# Edits to a minibinder against a bacterial copper A binding domain

## The starting design

The starting design is a 94-residue minibinder that lays two helices against its target, a bacterial cytochrome oxidase subunit II copper A binding domain-containing protein.

Target sequence: MKYKILLLCFFILSGCAAVQKDKFLKGMPPDAPVQNIHMTAKRYEYTPDVVLVKQGTHVILEIESLDITHGFKIGQYGINVTIPEKEKVTVEFYAREPGTYPFKCSHFCGFGHFGMNGKLIVE

Starting binder sequence: DEEKERQLDTVEDLMRRLMNRIKRLLRRLKRSKSRRERRRLRRQIRRLIRLMLRANRFQERIHASEDGSEAAHAAAQAEIAELQAEAERLLAEQ

The two are predicted to dock like this:
Amino acid sequence: MKYKILLLCFFILSGCAAVQKDKFLKGMPPDAPVQNIHMTAKRYEYTPDVVLVKQGTHVILEIESLDITHGFKIGQYGINVTIPEKEKVTVEFYAREPGTYPFKCSHFCGFGHFGMNGKLIVE
Amino acid sequence: DEEKERQLDTVEDLMRRLMNRIKRLLRRLKRSKSRRERRRLRRQIRRLIRLMLRANRFQERIHASEDGSEAAHAAAQAEIAELQAEAERLLAEQ
Repeated sequence: MKYKILLLCFFILSGCAAVQKDKFLKGMPPDAPVQNIHMTAKRYEYTPDVVLVKQGTHVILEIESLDITHGFKIGQYGINVTIPEKEKVTVEFYAREPGTYPFKCSHFCGFGHFGMNGKLIVE
Repeated sequence: DEEKERQLDTVEDLMRRLMNRIKRLLRRLKRSKSRRERRRLRRQIRRLIRLMLRANRFQERIHASEDGSEAAHAAAQAEIAELQAEAERLLAEQ
């Protein structure tokens, strides 16, 4: 699959990708522990819809759509990505500050769209 | 791109208003026994859904647009104004 090869190969591909990663990884020490999380999106829920991470971790969040195109937005982190139909997207960020950070679907997916949300808990 | 995010939020809020009205009209349709009223409600709902779908396609174009492009921001602002005007006309109907 093209996306897996791209993920494996290419922090070196372009300055645009580096800028997006730098924004979400600002201030992260190079040896921060890694937390890998898999999430699914379908009409009209994320699973899990509560994501618990430890403060100070490098979070690698893989989001898979099980049906149609969805969005994933955490406003406080400036994260807003589209998860195309039946595909996966990976979002990386540094969980710097403890707190509860709501996330929501940011791509209209039908009548339940506005109730499709969850929360990231950093503790 | 702060302007792009603001435009996306504006469209999201518009779509929320349209969805709320669609849900209200669907509840009225479920209660209605009049063939004339049911026909009118179905026409209103269809028009709102059509506008919702147009707003959704436009939102997809904003997502895909080049960050920081003044031309893209200006084009988006013009279409937002058109969507808002049509929404106000539809939402003013009782």

On binder helix 1, Glu5 and Asp9 form salt bridges with target Lys73, while Glu12, Met15, Arg16 and Met19 cover an aromatic patch made of target Phe108, Phe111 and Phe114. Helix 2 brings Met52 and Asn56 against target Phe108, and Glu60 against target His107.

Structures and outcomes alike are computed rather than measured, with each effect judged by comparing predicted interfaces. Every edit changes a binder residue in the baseline, the best design so far.

## Trial 1: Leu8Glu

Leu8, on helix 1, only grazes Asn80 on a target strand. The variant scores far above the baseline, and Glu8 is carried forward. Glutamate forms a hydrogen bond with Asn80, although binder Glu60 loses its bond to target His107. The likely gain is a polar partner for an amide that leucine cannot bond with.

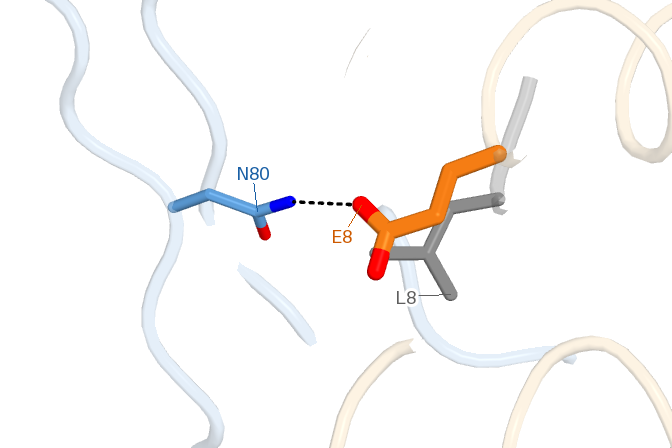
Leu8Glu beside target Asn80, with the old side chain in gray, the new one in orange and the target in blue. Dashes in these pictures mark polar contacts in a single prediction; the discussion ignores those that don't recur across predictions.

## Trial 2: Gln59Lys

Gln59, on helix 2, has no consistent contact with the target. Lysine is predicted to be beneficial and joins the baseline. It forms a hydrogen bond with the backbone of Ser106 in a target loop, probably because its longer side chain can bring an amino group to the carbonyl oxygen.

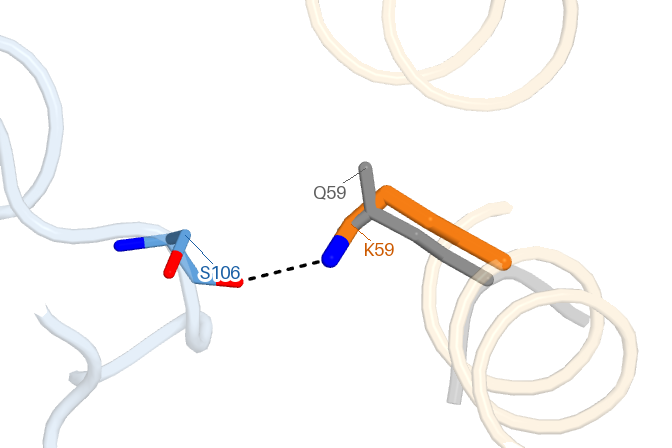
Gln59Lys with target Ser106.

## Trial 3: Asn56Trp

Asn56, on helix 2, rests against target Phe108. The edit is predicted to be strongly deleterious and is dropped. Tryptophan still touches Phe108, so the contacts alone do not explain the result; its large ring may be hard to accommodate.

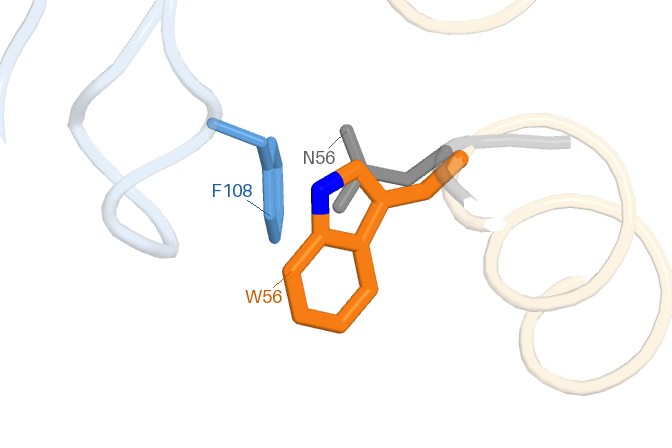
Asn56Trp with target Phe108.

## Trial 4: Arg16Pro

Arg16, within helix 1, lies against target Phe114 and near the like charge of target Lys104. Proline scores far below the baseline, so arginine stays. The prediction gives no reliable placement from which to read contacts. Proline lacks the backbone amide hydrogen that helical bonding needs, and it probably distorts the helix carrying most of the interface.

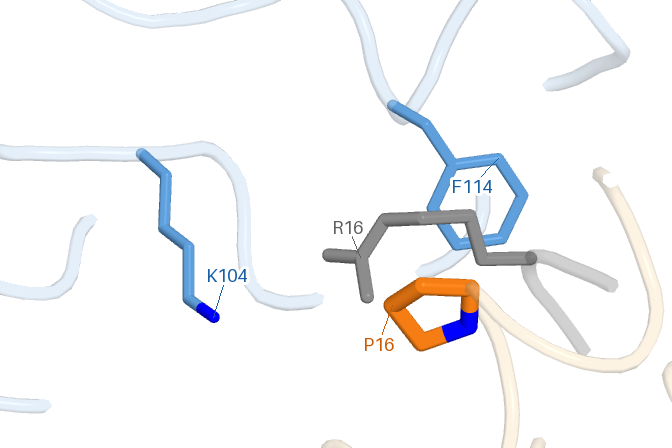
Arg16Pro with target Lys104 and Phe114.

## Trial 5: Glu60Gln

Glu60, on helix 2, is modelled in this comparison with a hydrogen bond to target His107, a contact that comes and goes between predictions. Glutamine is predicted to be neutral and is not kept. It rests against His107 without the bond, suggesting that neither the bond nor the negative charge contributes much.

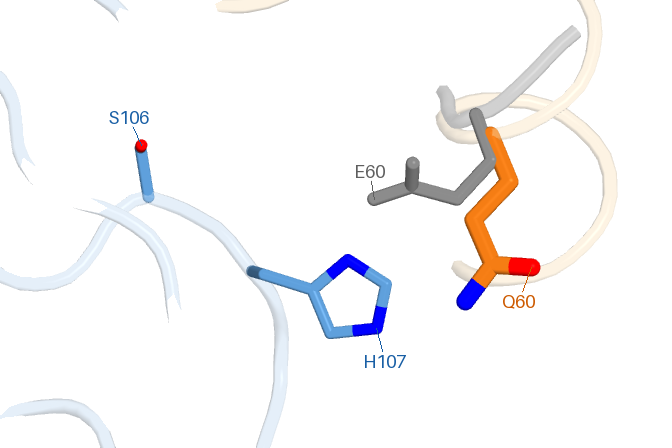
Glu60Gln with target Ser106 and His107.

## Trial 6: Glu12Tyr

Glu12, on helix 1, forms a hydrogen bond with target His113 and touches target Phe114. Tyrosine scores above the baseline and is carried forward. It gives up the hydrogen bond and lies against both Lys104 and Phe114 of the target, while binder His63 gains contact with target Asn80. A broad ring plausibly suits the surface formed by a phenyl group and the hydrocarbon part of lysine.

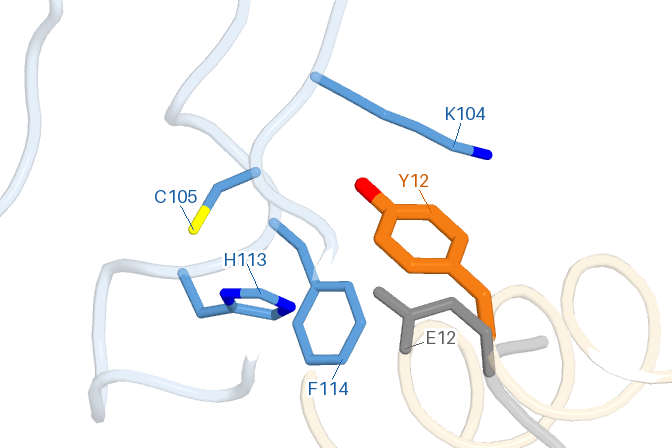
Glu12Tyr with target Lys104, Cys105, His113 and Phe114.

## Trial 7: Glu60Asp

In the new baseline, Glu60 makes only glancing contact with target His107. Shortening it to aspartate leaves the score about level, and the baseline stands. Aspartate also just brushes His107, so the reach of the acid seems unimportant.

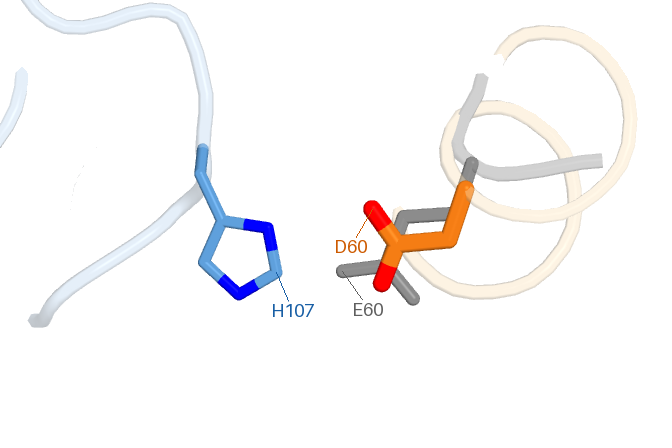
Glu60Asp with target His107.

## Trial 8: Glu60Gln

Glutamine again replaces Glu60 at the margin of target His107, now with Tyr12 in the binder. The predicted effect is neutral, and glutamate remains. Contact with His107 stays faint, consistent with charge mattering little here.

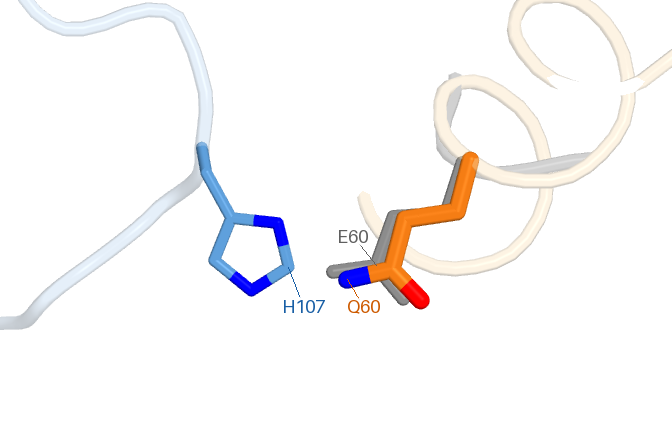
Glu60Gln with target His107.

## Trial 9: Glu60Leu

This edit exchanges Glu60, which skims target His107, for a nonpolar side chain. Leucine scores about the same as the baseline and is not adopted. It scarcely meets His107 either, and probably buries too little surface to gain from being hydrophobic.

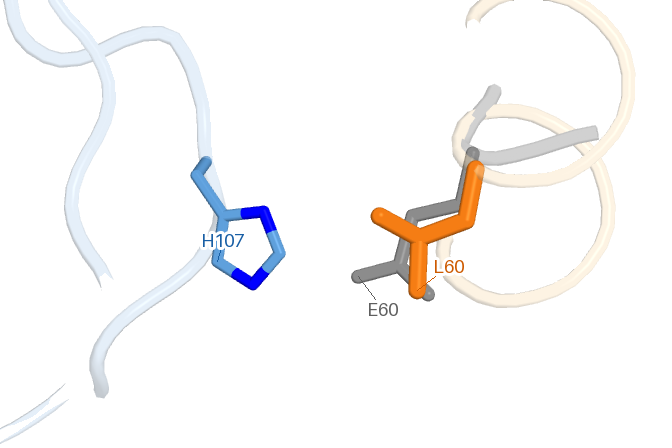
Glu60Leu with target His107.

## Trial 10: Met19Leu

Met19, on helix 1, touches target Phe108, Phe111 and Phe114. Leucine is predicted to be deleterious, so methionine is retained. The new side chain keeps Phe111 and Phe114 but loses Phe108. Methionine's longer, unbranched chain probably spans the aromatic patch in a way that leucine cannot, although both are hydrophobic.

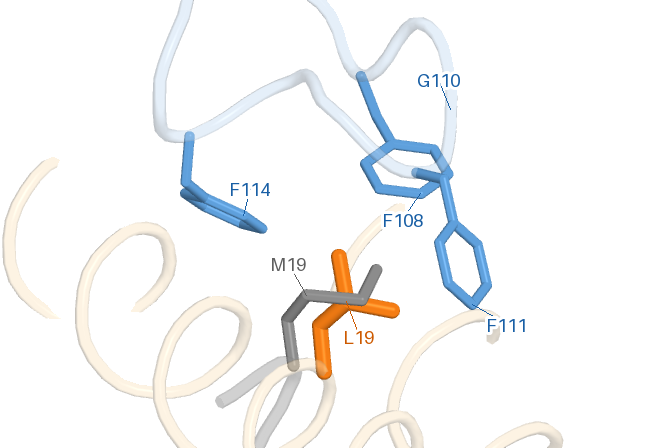
Met19Leu with target Phe108, Gly110, Phe111 and Phe114.

## Trial 11: Asp9Trp

Asp9, on helix 1, forms a salt bridge with Lys73 on a target strand. With tryptophan, the design scores far below the baseline and is set aside. The ring merely brushes target Lys104, the salt bridge disappears, and binder Glu8 loses its hydrogen bond to target Asn80. The likely cost is the loss of these polar contacts with little packing in return.

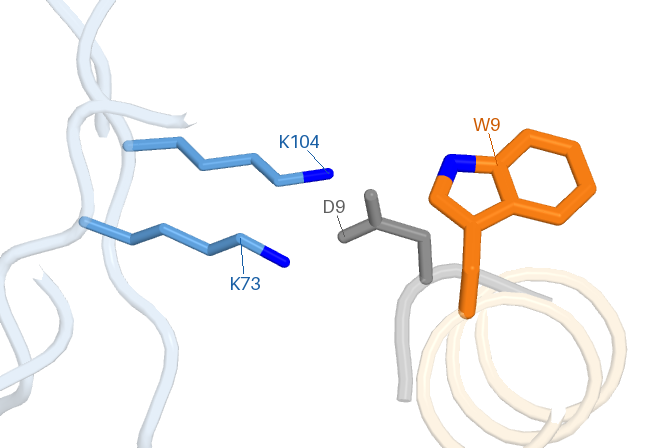
Asp9Trp with target Lys73 and Lys104.

## Trial 12: Glu8Tyr

Glu8 holds a hydrogen bond to target Asn80. Its replacement is predicted to be deleterious, and Glu8 stays. Tyrosine instead lies against target Lys73 and bonds to the backbone of target Ser106, while binder Asn56 loses contact with target Phe108. The new contacts apparently fail to make up for the old ones, perhaps because the ring shifts how the binder sits.

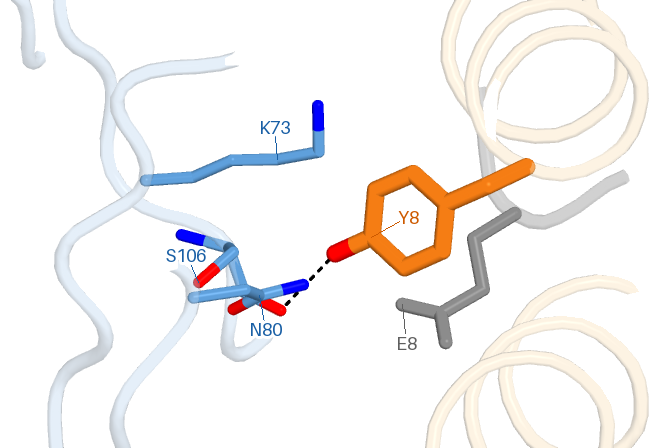
Glu8Tyr with target Lys73, Asn80 and Ser106.

## Trial 13: Arg16Lys

Arg16 rests on target Phe114 in the current baseline. Lysine is predicted to be neutral and is not carried forward. It preserves that contact, although binder His63 no longer touches target Asn80. Both residues suit a helix and offer a long hydrocarbon stem, which may matter more than the particular charged tip.

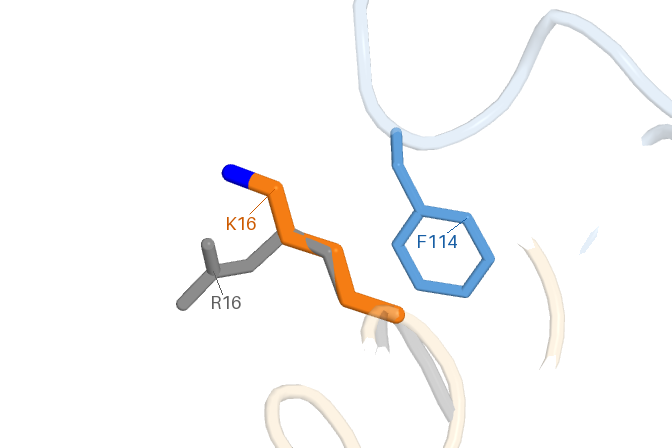
Arg16Lys with target Phe114.

## Trial 14: Tyr12Val

Tyr12 covers target Lys104 and Phe114. Valine scores far below the baseline and is rejected. It hardly reaches Phe114, and binder Arg16 now sits near the like charge of Lys104. Binder Glu8 also loses its bond to target Asn80, and binder Leu26 its contact with target Phe111. A short, branched residue that is less at home in a helix seems to unsettle contacts along helix 1.

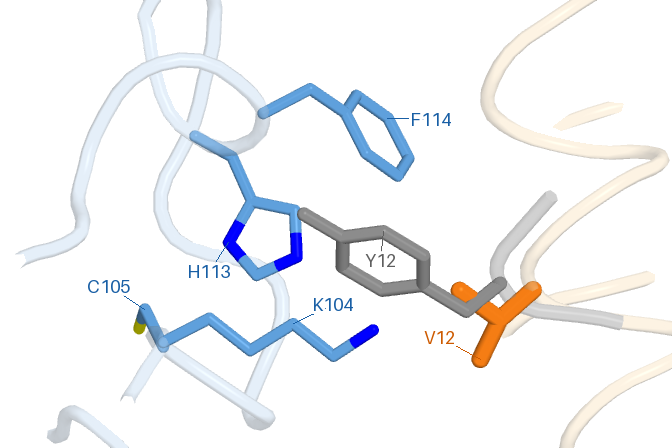
Tyr12Val with target Lys104, Cys105, His113 and Phe114.

## Trial 15: Lys23Gly

Lys23, on helix 1, lies against target Phe111 and forms a hydrogen bond with its backbone. The edit is predicted to be deleterious, leaving the baseline unchanged. Glycine makes no lasting target contact, and binder His63 parts from target Asn80. Losing the hold on the Phe111 loop is the likely cause, and glycine may also loosen the helix.

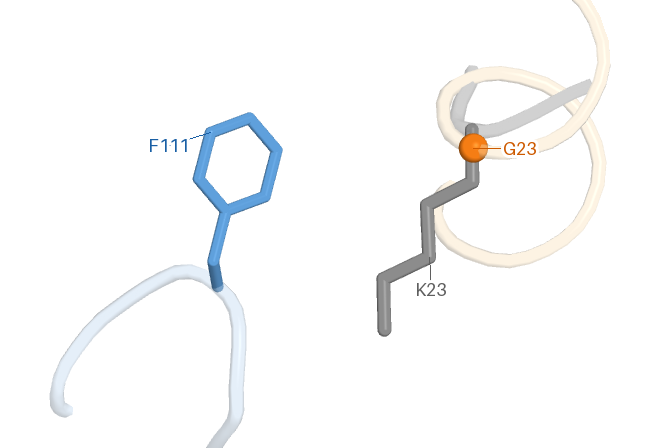
Lys23Gly with target Phe111.

## Trial 16: Lys59Ala

Lys59 bonds to the backbone of target Ser106. Alanine is predicted to be strongly deleterious, and lysine is kept. The variant's placement is too uncertain to assign contacts. Alanine's side chain cannot make the bond, but the earlier glutamine also lacked it, so the missing bond may be only part of the explanation.

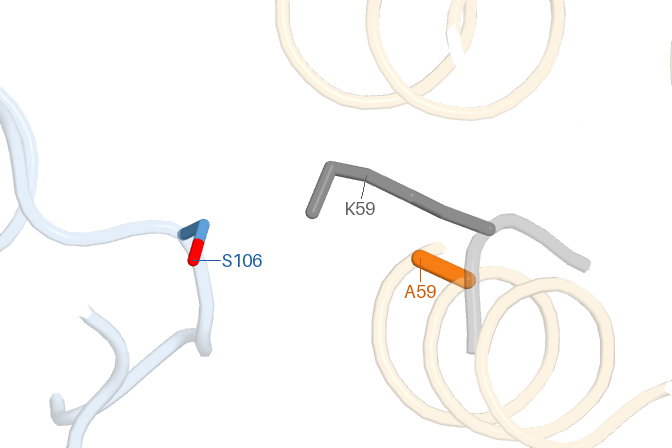
Lys59Ala with target Ser106.

## Trial 17: Glu60Val

Glu60, lightly touching target His107, is replaced by a short, branched residue. The variant scores roughly level with the baseline, which stays in place. Valine's contact with His107 is equally slight, again suggesting that little depends on this side chain.

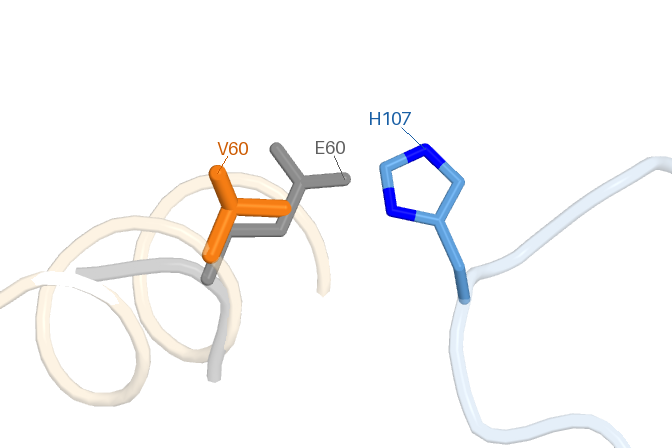
Glu60Val with target His107.

## Trial 18: Asn56Trp

Asn56 still lies against target Phe108, and tryptophan is now tried alongside binder Tyr12. The design scores far below the baseline and is discarded. As before, tryptophan keeps the Phe108 contact. Excess bulk remains a plausible cause, though the contacts do not establish it.

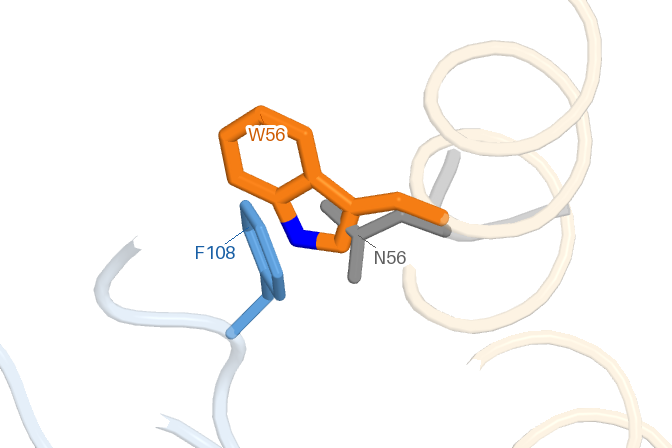
Asn56Trp with target Phe108.

## Trial 19: Tyr12Asp

Here a small acid replaces the Tyr12 ring that lies across target Lys104 and Phe114. Aspartate scores below the baseline, so tyrosine remains. It only grazes Phe114, and binder Glu8 and His63 both lose contact with target Asn80, while binder Arg16 gains a hydrogen bond to the Phe114 backbone. Like valine, aspartate seems too short for this site. The new bond, or a charge complementary to Lys104, may explain its milder penalty.

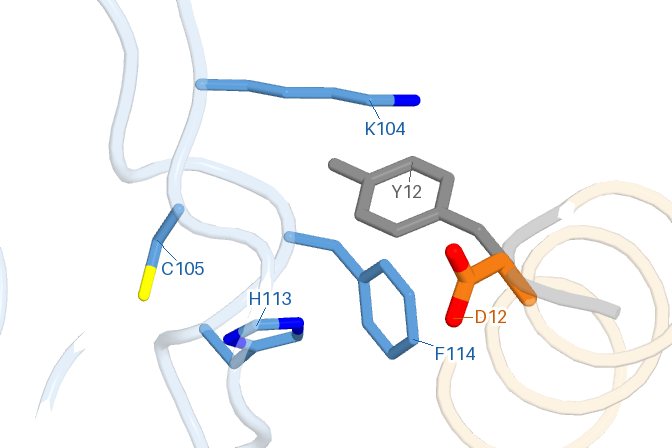
Tyr12Asp with target Lys104, Cys105, His113 and Phe114.

## The final design

The best design in the series is Leu8Glu + Glu12Tyr + Gln59Lys. It scores far above the starting design, and its interface is predicted with confidence.

Final binder sequence: DEEKERQEDTVYDLMRRLMNRIKRLLRRLKRSKSRRERRRLRRQIRRLIRLMLRANRFKERIHASEDGSEAAHAAAQAEIAELQAEAERLLAEQ

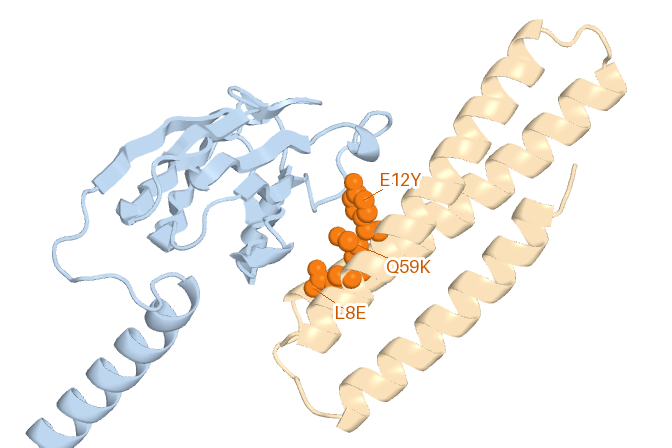
The whole final complex, with the target in pale blue, the binder in pale orange and the side chains changed by Leu8Glu + Glu12Tyr + Gln59Lys as orange spheres.

## What this target wants from a binder

The predictions favor broad coverage of the target's Phe108, Phe111 and Phe114. Flexible Met19 on the binder reaches all three, supported by Met15, Leu26, Met52 and Asn56. Binder position 12 does best with tyrosine spanning target Lys104 and Phe114, and position 16 accepts either arginine or lysine against Phe114.

Around this patch, the predictions favor polar anchors: binder Glu5 and Asp9 paired with target Lys73, binder Glu8 bonded to target Asn80, and binder Lys23 and Lys59 reaching the target backbone at Phe111 and Ser106, respectively. The roles of binder Glu5, Met15, Leu26, Met52 and His63 rest on modelled contacts alone, since no edit tests them. Position 60 tolerates every replacement tried and gains from none.

The binder changes that the predictions disfavor are tryptophan at 9 or 56, leucine or tyrosine at 8, short side chains at 12, proline at 16, leucine at 19, and cutting back the lysines at 23 and 59.